The site on this bacterial FCP1 homology domain-containing protein poses a problem of mixed chemistry. Positively charged arginines and polar side chains lie beside leucines and an aromatic ring, so a binder has to pair charges, satisfy hydrogen bonds and cover greasy surface within one small area. The binder here is a nanobody, numbered sequentially along its chain. All structures and binding effects described here are computed, and none has been measured.

Target sequence: MQTIELSPLSKAWLIDIDGTIFQHNGYLNGADQLLPGVAEFFNDLPSTDKIILLTARRQQFKDSTLAALTHHGIRYDSVLFDMPLGERILINDTKPSGLQTAYAINVARDAGLGQISAALKIVDK

Starting nanobody: EVQLVESGGGTVQPGGSLRLSCEVSGTDFKILYNGWDRQAPGKQRELVATIFTNGNTYYADSVKGRFAISRDKDKNTVYLEMNNLKPEDTAVYYCDVFIKDIPDDDDSYSWGQGTQVTVSS

Predicted structure:
């Protein structure tokens, strides 16, 4: 994965749950298990950044999912349930300075977030 | 590929009962759970009931105590028993299934064509 250079501005993070922060579909066979590097990734995010979690889990799993997030110490501002299984597409305008404001990152299922943490760099832009 | 065919809808007076059926067929998938959704005119589709492979069930608050979901594994059929029906239960009812698609080893939802339930005096 190549380096992703970001500004120091406060950011909005849109993060998947199954296969990204928790072992894919672990909730269907038992308790949710946190993936490698996820706790570190979330702990490094500035408190001014906003975190929105996205999941295809439906409403019958809402309470147990929120409980699992709390149990594992995962910070979030919102969780969007009932997401479709297809692509998640971010559309945003560039700033007049030319700053790119939309990024999309695919991680391998269940690999965790260590490679993302290593690839992100804050630069003065 | 999975196919779902609902039946058993109809018109009933308030307080009446209906039994919906959903036959699940096809190849190359593993069922993770079955359920029923409904969509009333002008409203979003909502989850009604779920049955898991271990036999556990889930019900939306609006139907809890009145509806019962069950599965006949021999017929590969899911049922929704609806009792004490109210006008607000009027909707198209969709059988759904959450599967693992065996060729792709990935999750998928499938829904049937729906069956109309109308509760009116």
């Amino acid at each position: 994965m190549q380096t992703i250079e970001l500004s120091p501005l406060s950011k909005a993070w849109l993060i998947d749950i199954d296969g990204t922060i928790f072992q894919h579909n672990g909730y269907l066979n038992g308790a949710d298990q946190l993936l490698p590097g996820v706790a570190e990734f979330f702990n490094d995010l500035p408190s001014t950044d906003k975190i929105i979690l996205l999941t295809a889990r439906r409403q019958q799993f809402k309470d147990s999912t929120l409980a699992a997030l709390t149990h594992h110490g995962i910070r979030y501002d919102s969780v969007l349930f009932d997401m479709p299984l297809g692509e998640r597409i971010l559309i945003n305008d560039t700033k007049p300075s030319g700053l790119q404001t939309a990024y999309a990152i695919n991680v391998a299922r269940d690999a965790g977030l260590g490679q993302i943490s290593a690839a992100l760099k804050i630069v003065d832009k | 590929e999975v196919q779902l065919v609902e039946s058993g809808g109809g018109t009933v007076q308030p307080g009446g009962s209906l039994r919906l059926s959903c036959e699940v067929s096809g190849t190359d998938f593993k069922i993770l759970y079955n359920g029923w959704d409904r969509q009333a005119p002008g409203k979003q589709r909502e989850l009604v009931a779920t049955i898991f492979t271990n036999g556990n069930t889930y019900y939306a608050d609006s139907v809890k105590g009145r509806f019962a979901i069950s599965r006949d594994k021999d017929k590969n059929t899911v049922y929704l028993e609806m009792n004490n029906l109210k006008p607000e239960d009027t909707a198209v009812y969709y059988c759904d299934v959450f599967i693992k698609d065996i060729p792709d080893d990935d999750d998928s939802y499938s829904w049937g064509q729906g069956t109309q339930v109308t509760v009116s005096s």

The target presents Leu28, Gln60 and Phe61 on helices, and His24, Asn25, Arg58, Leu85 and Arg109 on loops. In the starting model, the binder's framework Asp37 and CDR3 Asp96 form salt bridges with target Arg58. Each variant is compared with the parent, meaning the best design so far.

## Variant 1: all three CDRs

Q: What do p.Tyr33Phe, p.Tyr58Gln and p.Asp106Trp do together?

A: They bring a large predicted loss, with no reliable pose. In the parent, CDR1 Tyr33 rests on target Phe61, CDR2 Tyr58 lies against target Gln60, and CDR3 Asp106 pairs with target Arg109. A hydroxyl, a ring and a charge disappear at once, so the cause cannot be singled out.

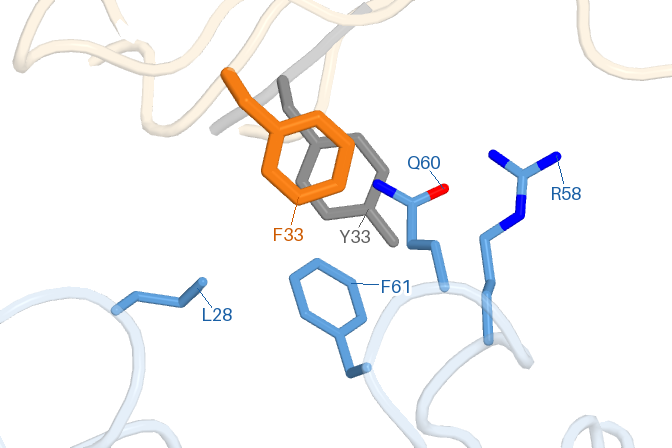
Binder p.Tyr33Phe near target Leu28, Arg58, Gln60 and Phe61, with the old side chain gray, the new one orange and target residues blue. In every panel, a dashed line is a polar contact in that particular model; the discussion ignores those that don't recur across predictions.

## Variant 2: isoleucine in CDR2

Q: How does p.Tyr58Ile fare alone?

A: It comes out behind in the prediction, and its placement is uncertain. Binder Tyr58 offers target Gln60 a broad, flat face, which a short, branched side chain may be unable to replace.

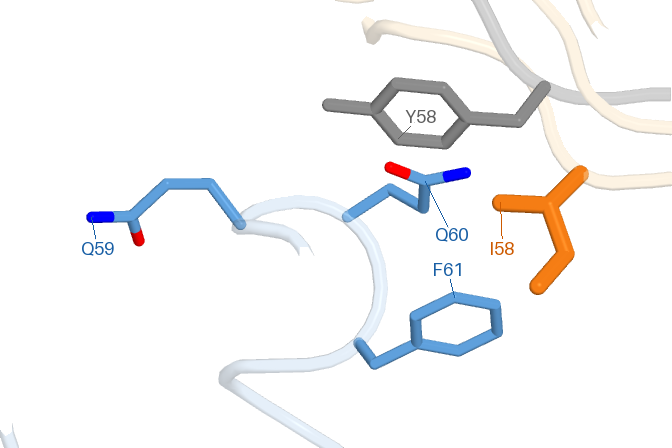
Binder p.Tyr58Ile with target Gln59, Gln60 and Phe61.

## Variant 3: along CDR3

Q: What follows from p.Lys100Gln, p.Asp105Ser and p.Tyr109Leu?

A: A predicted gain, making this the new parent. Binder Lys100 had no steady partner, while Gln100 grazes target His24, Asn25 and Arg109. Ser105 makes a backbone hydrogen bond with target Arg109, which Asp105 only brushed. Binder Leu109 keeps the tyrosine's contact with target Arg58 but gives up Leu85.

Elsewhere, binder Phe98 settles against target Leu28, and the Asp106 salt bridge is lost. Removing a lysine may suit this arginine-bearing site, but the credit belongs to the edits as a group.

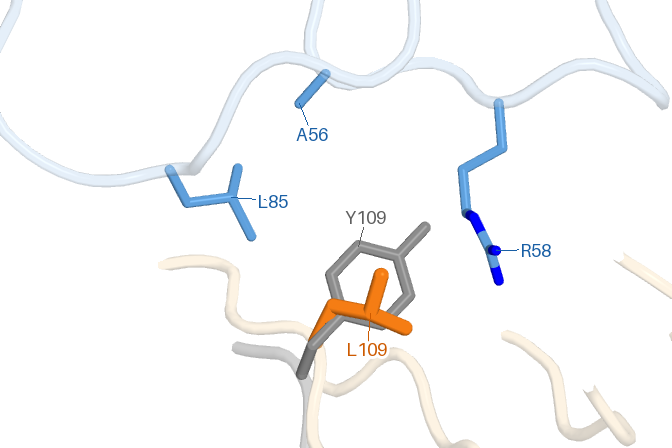
Binder p.Tyr109Leu with target Ala56, Arg58 and Leu85.

## Variant 4: position 58 with the edited CDR3

Q: What does p.Tyr58Ile do in this parent?

A: The result is a predicted loss. Ile58 touches target Gln60 as the tyrosine did, and binder framework Leu47 adds contact with target Gln59. These contacts do not explain the decline.

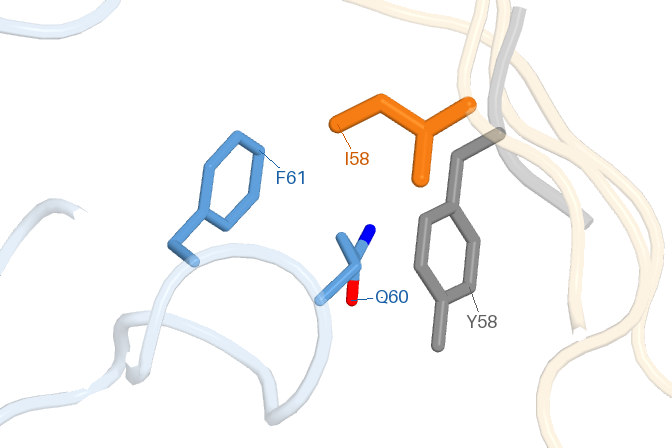
Binder p.Tyr58Ile with target Gln60 and Phe61.

## Variant 5: a ring at position 109

Q: How does the CDR3 edit p.Leu109Phe compare?

A: It falls behind in the prediction. Phenylalanine keeps the leucine's contact with target Arg58 and also reaches target Leu85, but binder Phe98 loses its own contact with Leu85. The rings may compete for the same surface, which would favor the smaller leucine.

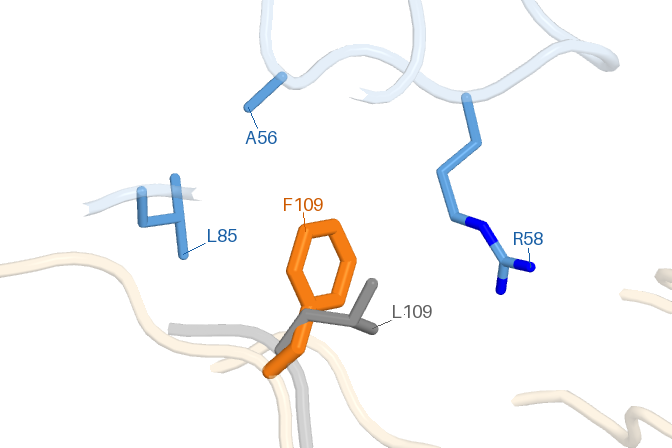
Binder p.Leu109Phe with target Ala56, Arg58 and Leu85.

## Variant 6: charges in CDR1 and CDR3

Q: What happens with p.Tyr33Lys, p.Asp96Ser and p.Ser108Ala?

A: The predicted loss is large, and no dependable pose emerges. Lysine replaces the ring that meets target Phe61, and serine cannot supply the charge that binder Asp96 offers target Arg58. Either could be costly. Binder Ser108 only skims target Leu85, so its edit seems a less likely cause.

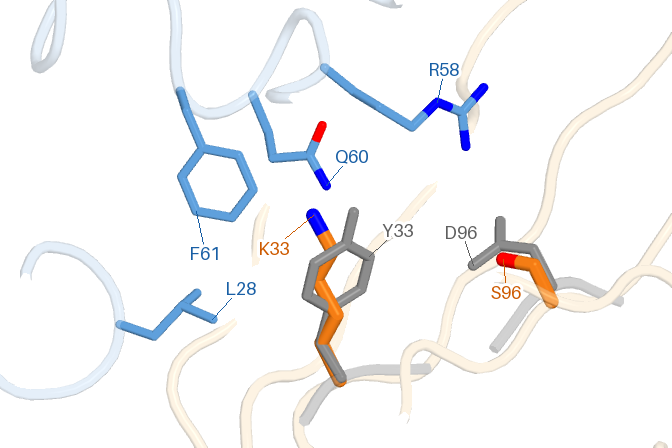
Binder p.Tyr33Lys and p.Asp96Ser laid onto the parent's pose, with target Leu28, Arg58, Gln60 and Phe61.

## Variant 7: positions 52 and 107

Q: What is the effect of p.Phe52Ser with p.Asp107Met?

A: The variant comes out far behind in the prediction and cannot be placed with confidence. In the parent, CDR2 Phe52 covers target Gln60 and Phe61, while CDR3 Asp107 hydrogen-bonds to target His24 and Asn25. Small, polar serine and greasy methionine each plausibly mismatch the surface opposite them.

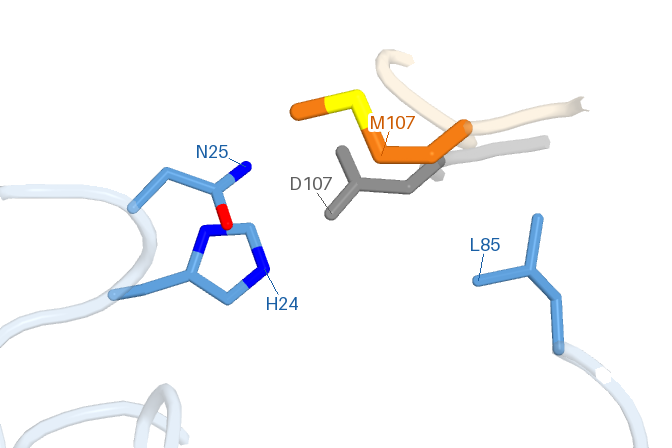
Binder p.Asp107Met with target His24, Asn25 and Leu85.

## Variant 8: an acid and an amide in CDR3

Q: How do p.Pro103Asp and p.Asp107Asn fare?

A: They come out ahead in the prediction, and both enter the parent. Binder position 103 has no steady target contact before or after. Asn107 keeps the hydrogen bond to target Asn25 but drops the one to His24, and binder Asp106 regains its salt bridge with target Arg109. Moving the negative charge or removing the proline may let the loop settle differently, though neither edit is tested alone.

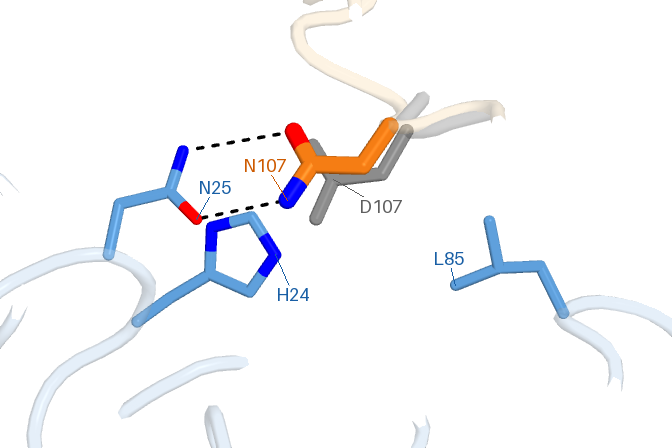
Binder p.Asp107Asn with target His24, Asn25 and Leu85.

## Variant 9: the rings at 33 and 52

Q: What comes of p.Tyr33Asn with p.Phe52Met?

A: A large predicted loss follows, without a trustworthy pose. Both binder rings lie against target Phe61 in the parent. Methionine remains hydrophobic but is flexible, and asparagine is short and polar, so together they probably cover that ring poorly.

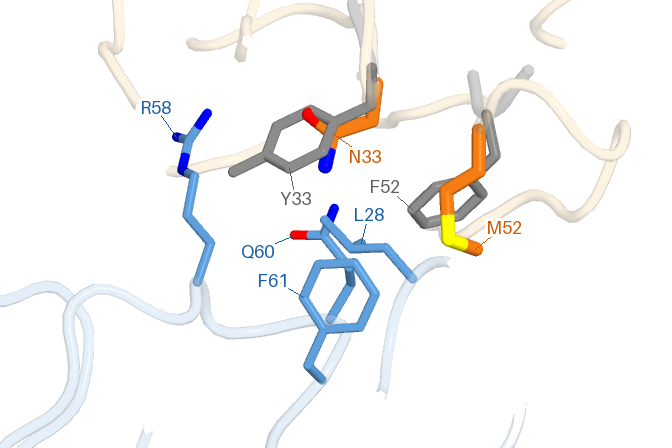
Binder p.Tyr33Asn and p.Phe52Met with target Leu28, Arg58, Gln60 and Phe61.

## Variant 10: position 58 alongside Asp103 and Asn107

Q: How does p.Tyr58Ile behave now?

A: It lands far behind in the prediction. Ile58 still meets target Gln60, but binder Phe52 no longer does. The tyrosine may help support its CDR2 neighbor, although the contacts do not account for the size of the loss.

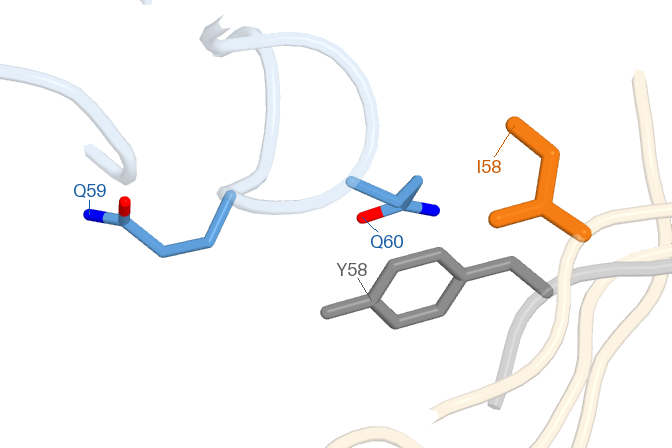
Binder p.Tyr58Ile with target Gln59 and Gln60.

## Variant 11: positions 33, 98 and 100

Q: What do p.Tyr33Asn, p.Phe98Ile and p.Gln100Thr produce?

A: They give a large predicted loss and no well-defined pose. In the parent, binder Tyr33 contacts target Phe61, binder Phe98 spans target Leu28 and Leu85, and binder Gln100 only grazes target His24 and Asn25. Removing the rings likely strips away hydrophobic packing, but their separate contributions are unknown.

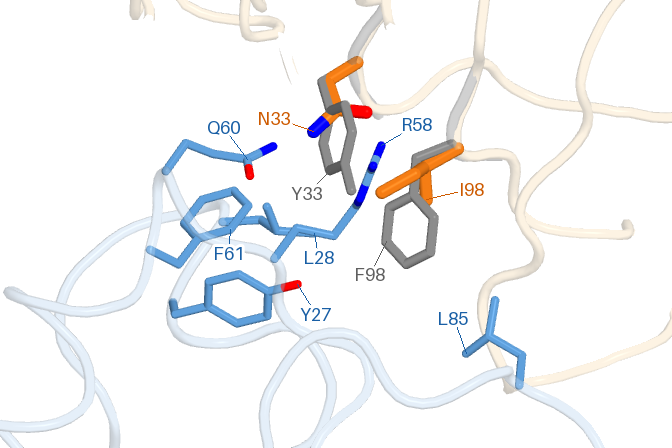
Binder p.Tyr33Asn and p.Phe98Ile laid onto the parent's pose, with target Tyr27, Leu28, Arg58, Gln60, Phe61 and Leu85.

## Variant 12: rearranging aspartates

Q: What about p.Tyr33Asp, p.Asp106Tyr and p.Asn107Asp?

A: This combination trails far behind in the prediction, its pose unresolved. A charge replaces the binder ring beside target Phe61, and Tyr106 cannot form a salt bridge with target Arg109. Earlier parents accommodate Asp107 next to target Asn25, so the other edits are the likelier causes.

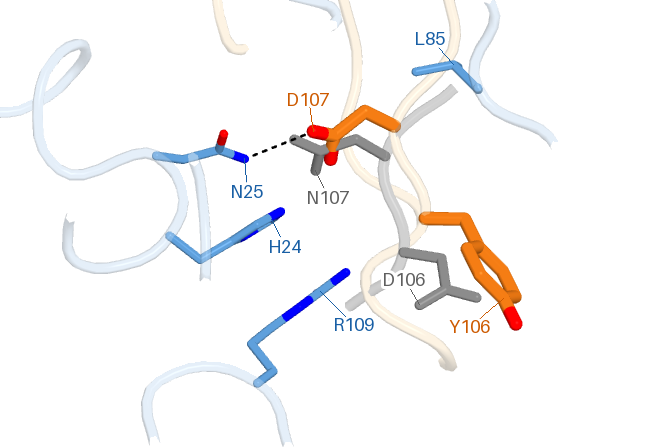
Binder p.Asn107Asp and p.Asp106Tyr with target His24, Asn25, Leu85 and Arg109.

## Variant 13: larger side chains in CDR3

Q: How do p.Ser105Thr, p.Asp106Trp and p.Leu109Tyr compare with the parent?

A: The prediction shows a large loss. Thr105 keeps the backbone hydrogen bond with target Arg109 and adds further hydrogen bonding, but Trp106 merely brushes that arginine where aspartate formed a salt bridge. Binder Tyr109 reaches target Leu85 as well as Arg58, while binder Phe52 leaves target Gln60. The lost charge pair and the extra bulk may outweigh the new contacts.

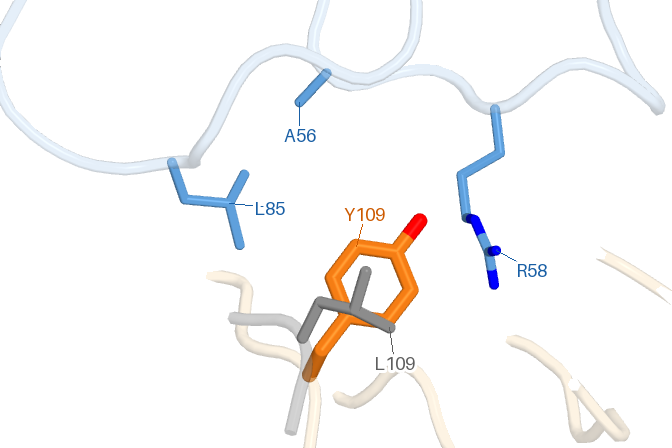
Binder p.Leu109Tyr with target Ala56, Arg58 and Leu85.

## Variant 14: leucine in CDR2

Q: What does p.Phe52Leu do alone?

A: It yields a predicted gain and is carried forward. Leucine stays on target Phe61 but gives up Gln60, and binder Leu47 loses contact with target Arg58. A compact hydrophobic side chain may fit better beside Phe61, though the lost contacts do not themselves explain the gain.

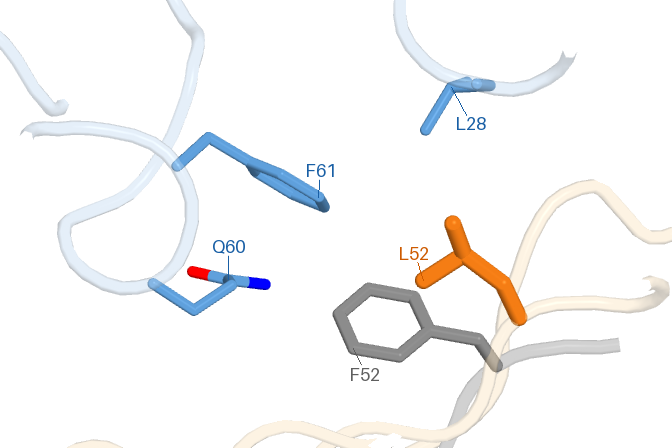
Binder p.Phe52Leu with target Leu28, Gln60 and Phe61.

## Variant 15: position 58 beside Leu52

Q: What does p.Tyr58Ile do in this setting?

A: It comes out about level in the prediction, so the parent stays. Binder Tyr58 now touches both target Gln60 and Phe61, and isoleucine does the same, while binder Leu47 picks up target Arg58 and Gln59. The need for a ring here seems to depend on the neighbors, since this edit is a predicted loss in each parent carrying Phe52.

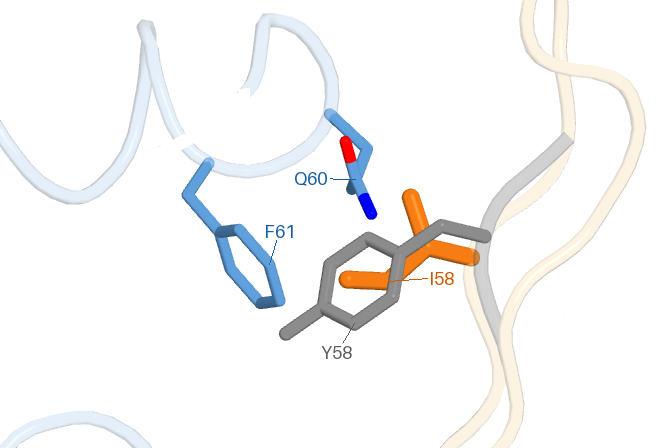
Binder p.Tyr58Ile with target Gln60 and Phe61.

## Variant 16: phenylalanines in CDR2

Q: What results from p.Leu52Phe with p.Tyr58Phe?

A: The pair comes out behind in the prediction. Phe52 touches target Gln60 as well as Phe61, and binder Leu47 regains target Arg58, but binder Phe58 keeps only Gln60 and loses Phe61. Undoing the favorable leucine edit could be explanation enough, so the value of the tyrosine's hydroxyl remains open.

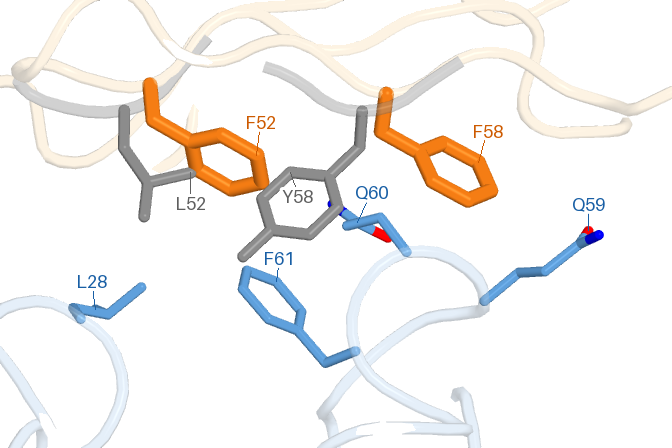
Binder p.Leu52Phe and p.Tyr58Phe with target Leu28, Gln59, Gln60 and Phe61.

## What the target asks of a binder

The best design is variant 14, which carries p.Phe52Leu, p.Lys100Gln, p.Pro103Asp, p.Asp105Ser, p.Asp107Asn and p.Tyr109Leu. It comes out far ahead of the start in the prediction, with moderate confidence in its modelled interface.

Final nanobody: EVQLVESGGGTVQPGGSLRLSCEVSGTDFKILYNGWDRQAPGKQRELVATILTNGNTYYADSVKGRFAISRDKDKNTVYLEMNNLKPEDTAVYYCDVFIQDIDDSDNSLSWGQGTQVTVSS

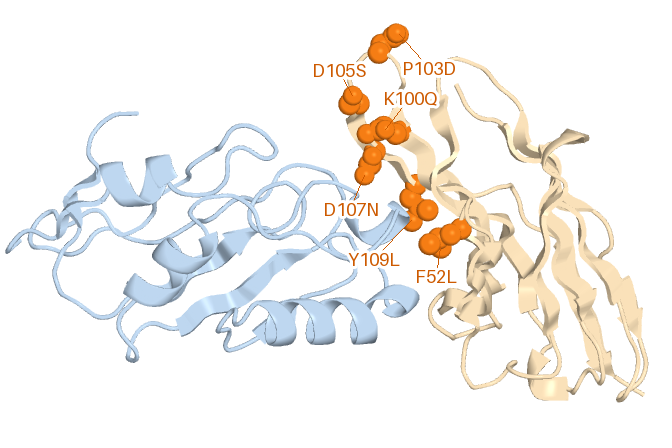
The whole final complex, with the target pale blue, the binder pale orange and side chains that differ from the start as orange spheres.

The predictions favor hydrophobic cover for the target's helical patch. Binder Leu32, Tyr33 and Phe98 meet target Leu28, while binder Tyr33, Leu52 and Tyr58 surround target Phe61. Target Gln60 takes a hydrogen bond from binder Thr50 and packs against binder Leu47 and Tyr58.

On the target's loops, the models favor acids and small polar groups. Binder Asp37 and Asp96 pair with target Arg58, with binder Leu109 packed alongside. Target Arg109 engages binder Asp106 and makes a backbone hydrogen bond with Ser105, and target Asn25 bonds with binder Asn107.

In the binder, the predictions favor leucine over phenylalanine at both 52 and 109, while isoleucine at 58 at best matches tyrosine. They also argue against replacing Tyr33, removing the Asp96 charge or putting a bulky ring at 106, although those edits only ever appear in combinations. Extra contacts are no guarantee of a predicted gain here, and each side chain is best judged together with its neighbors.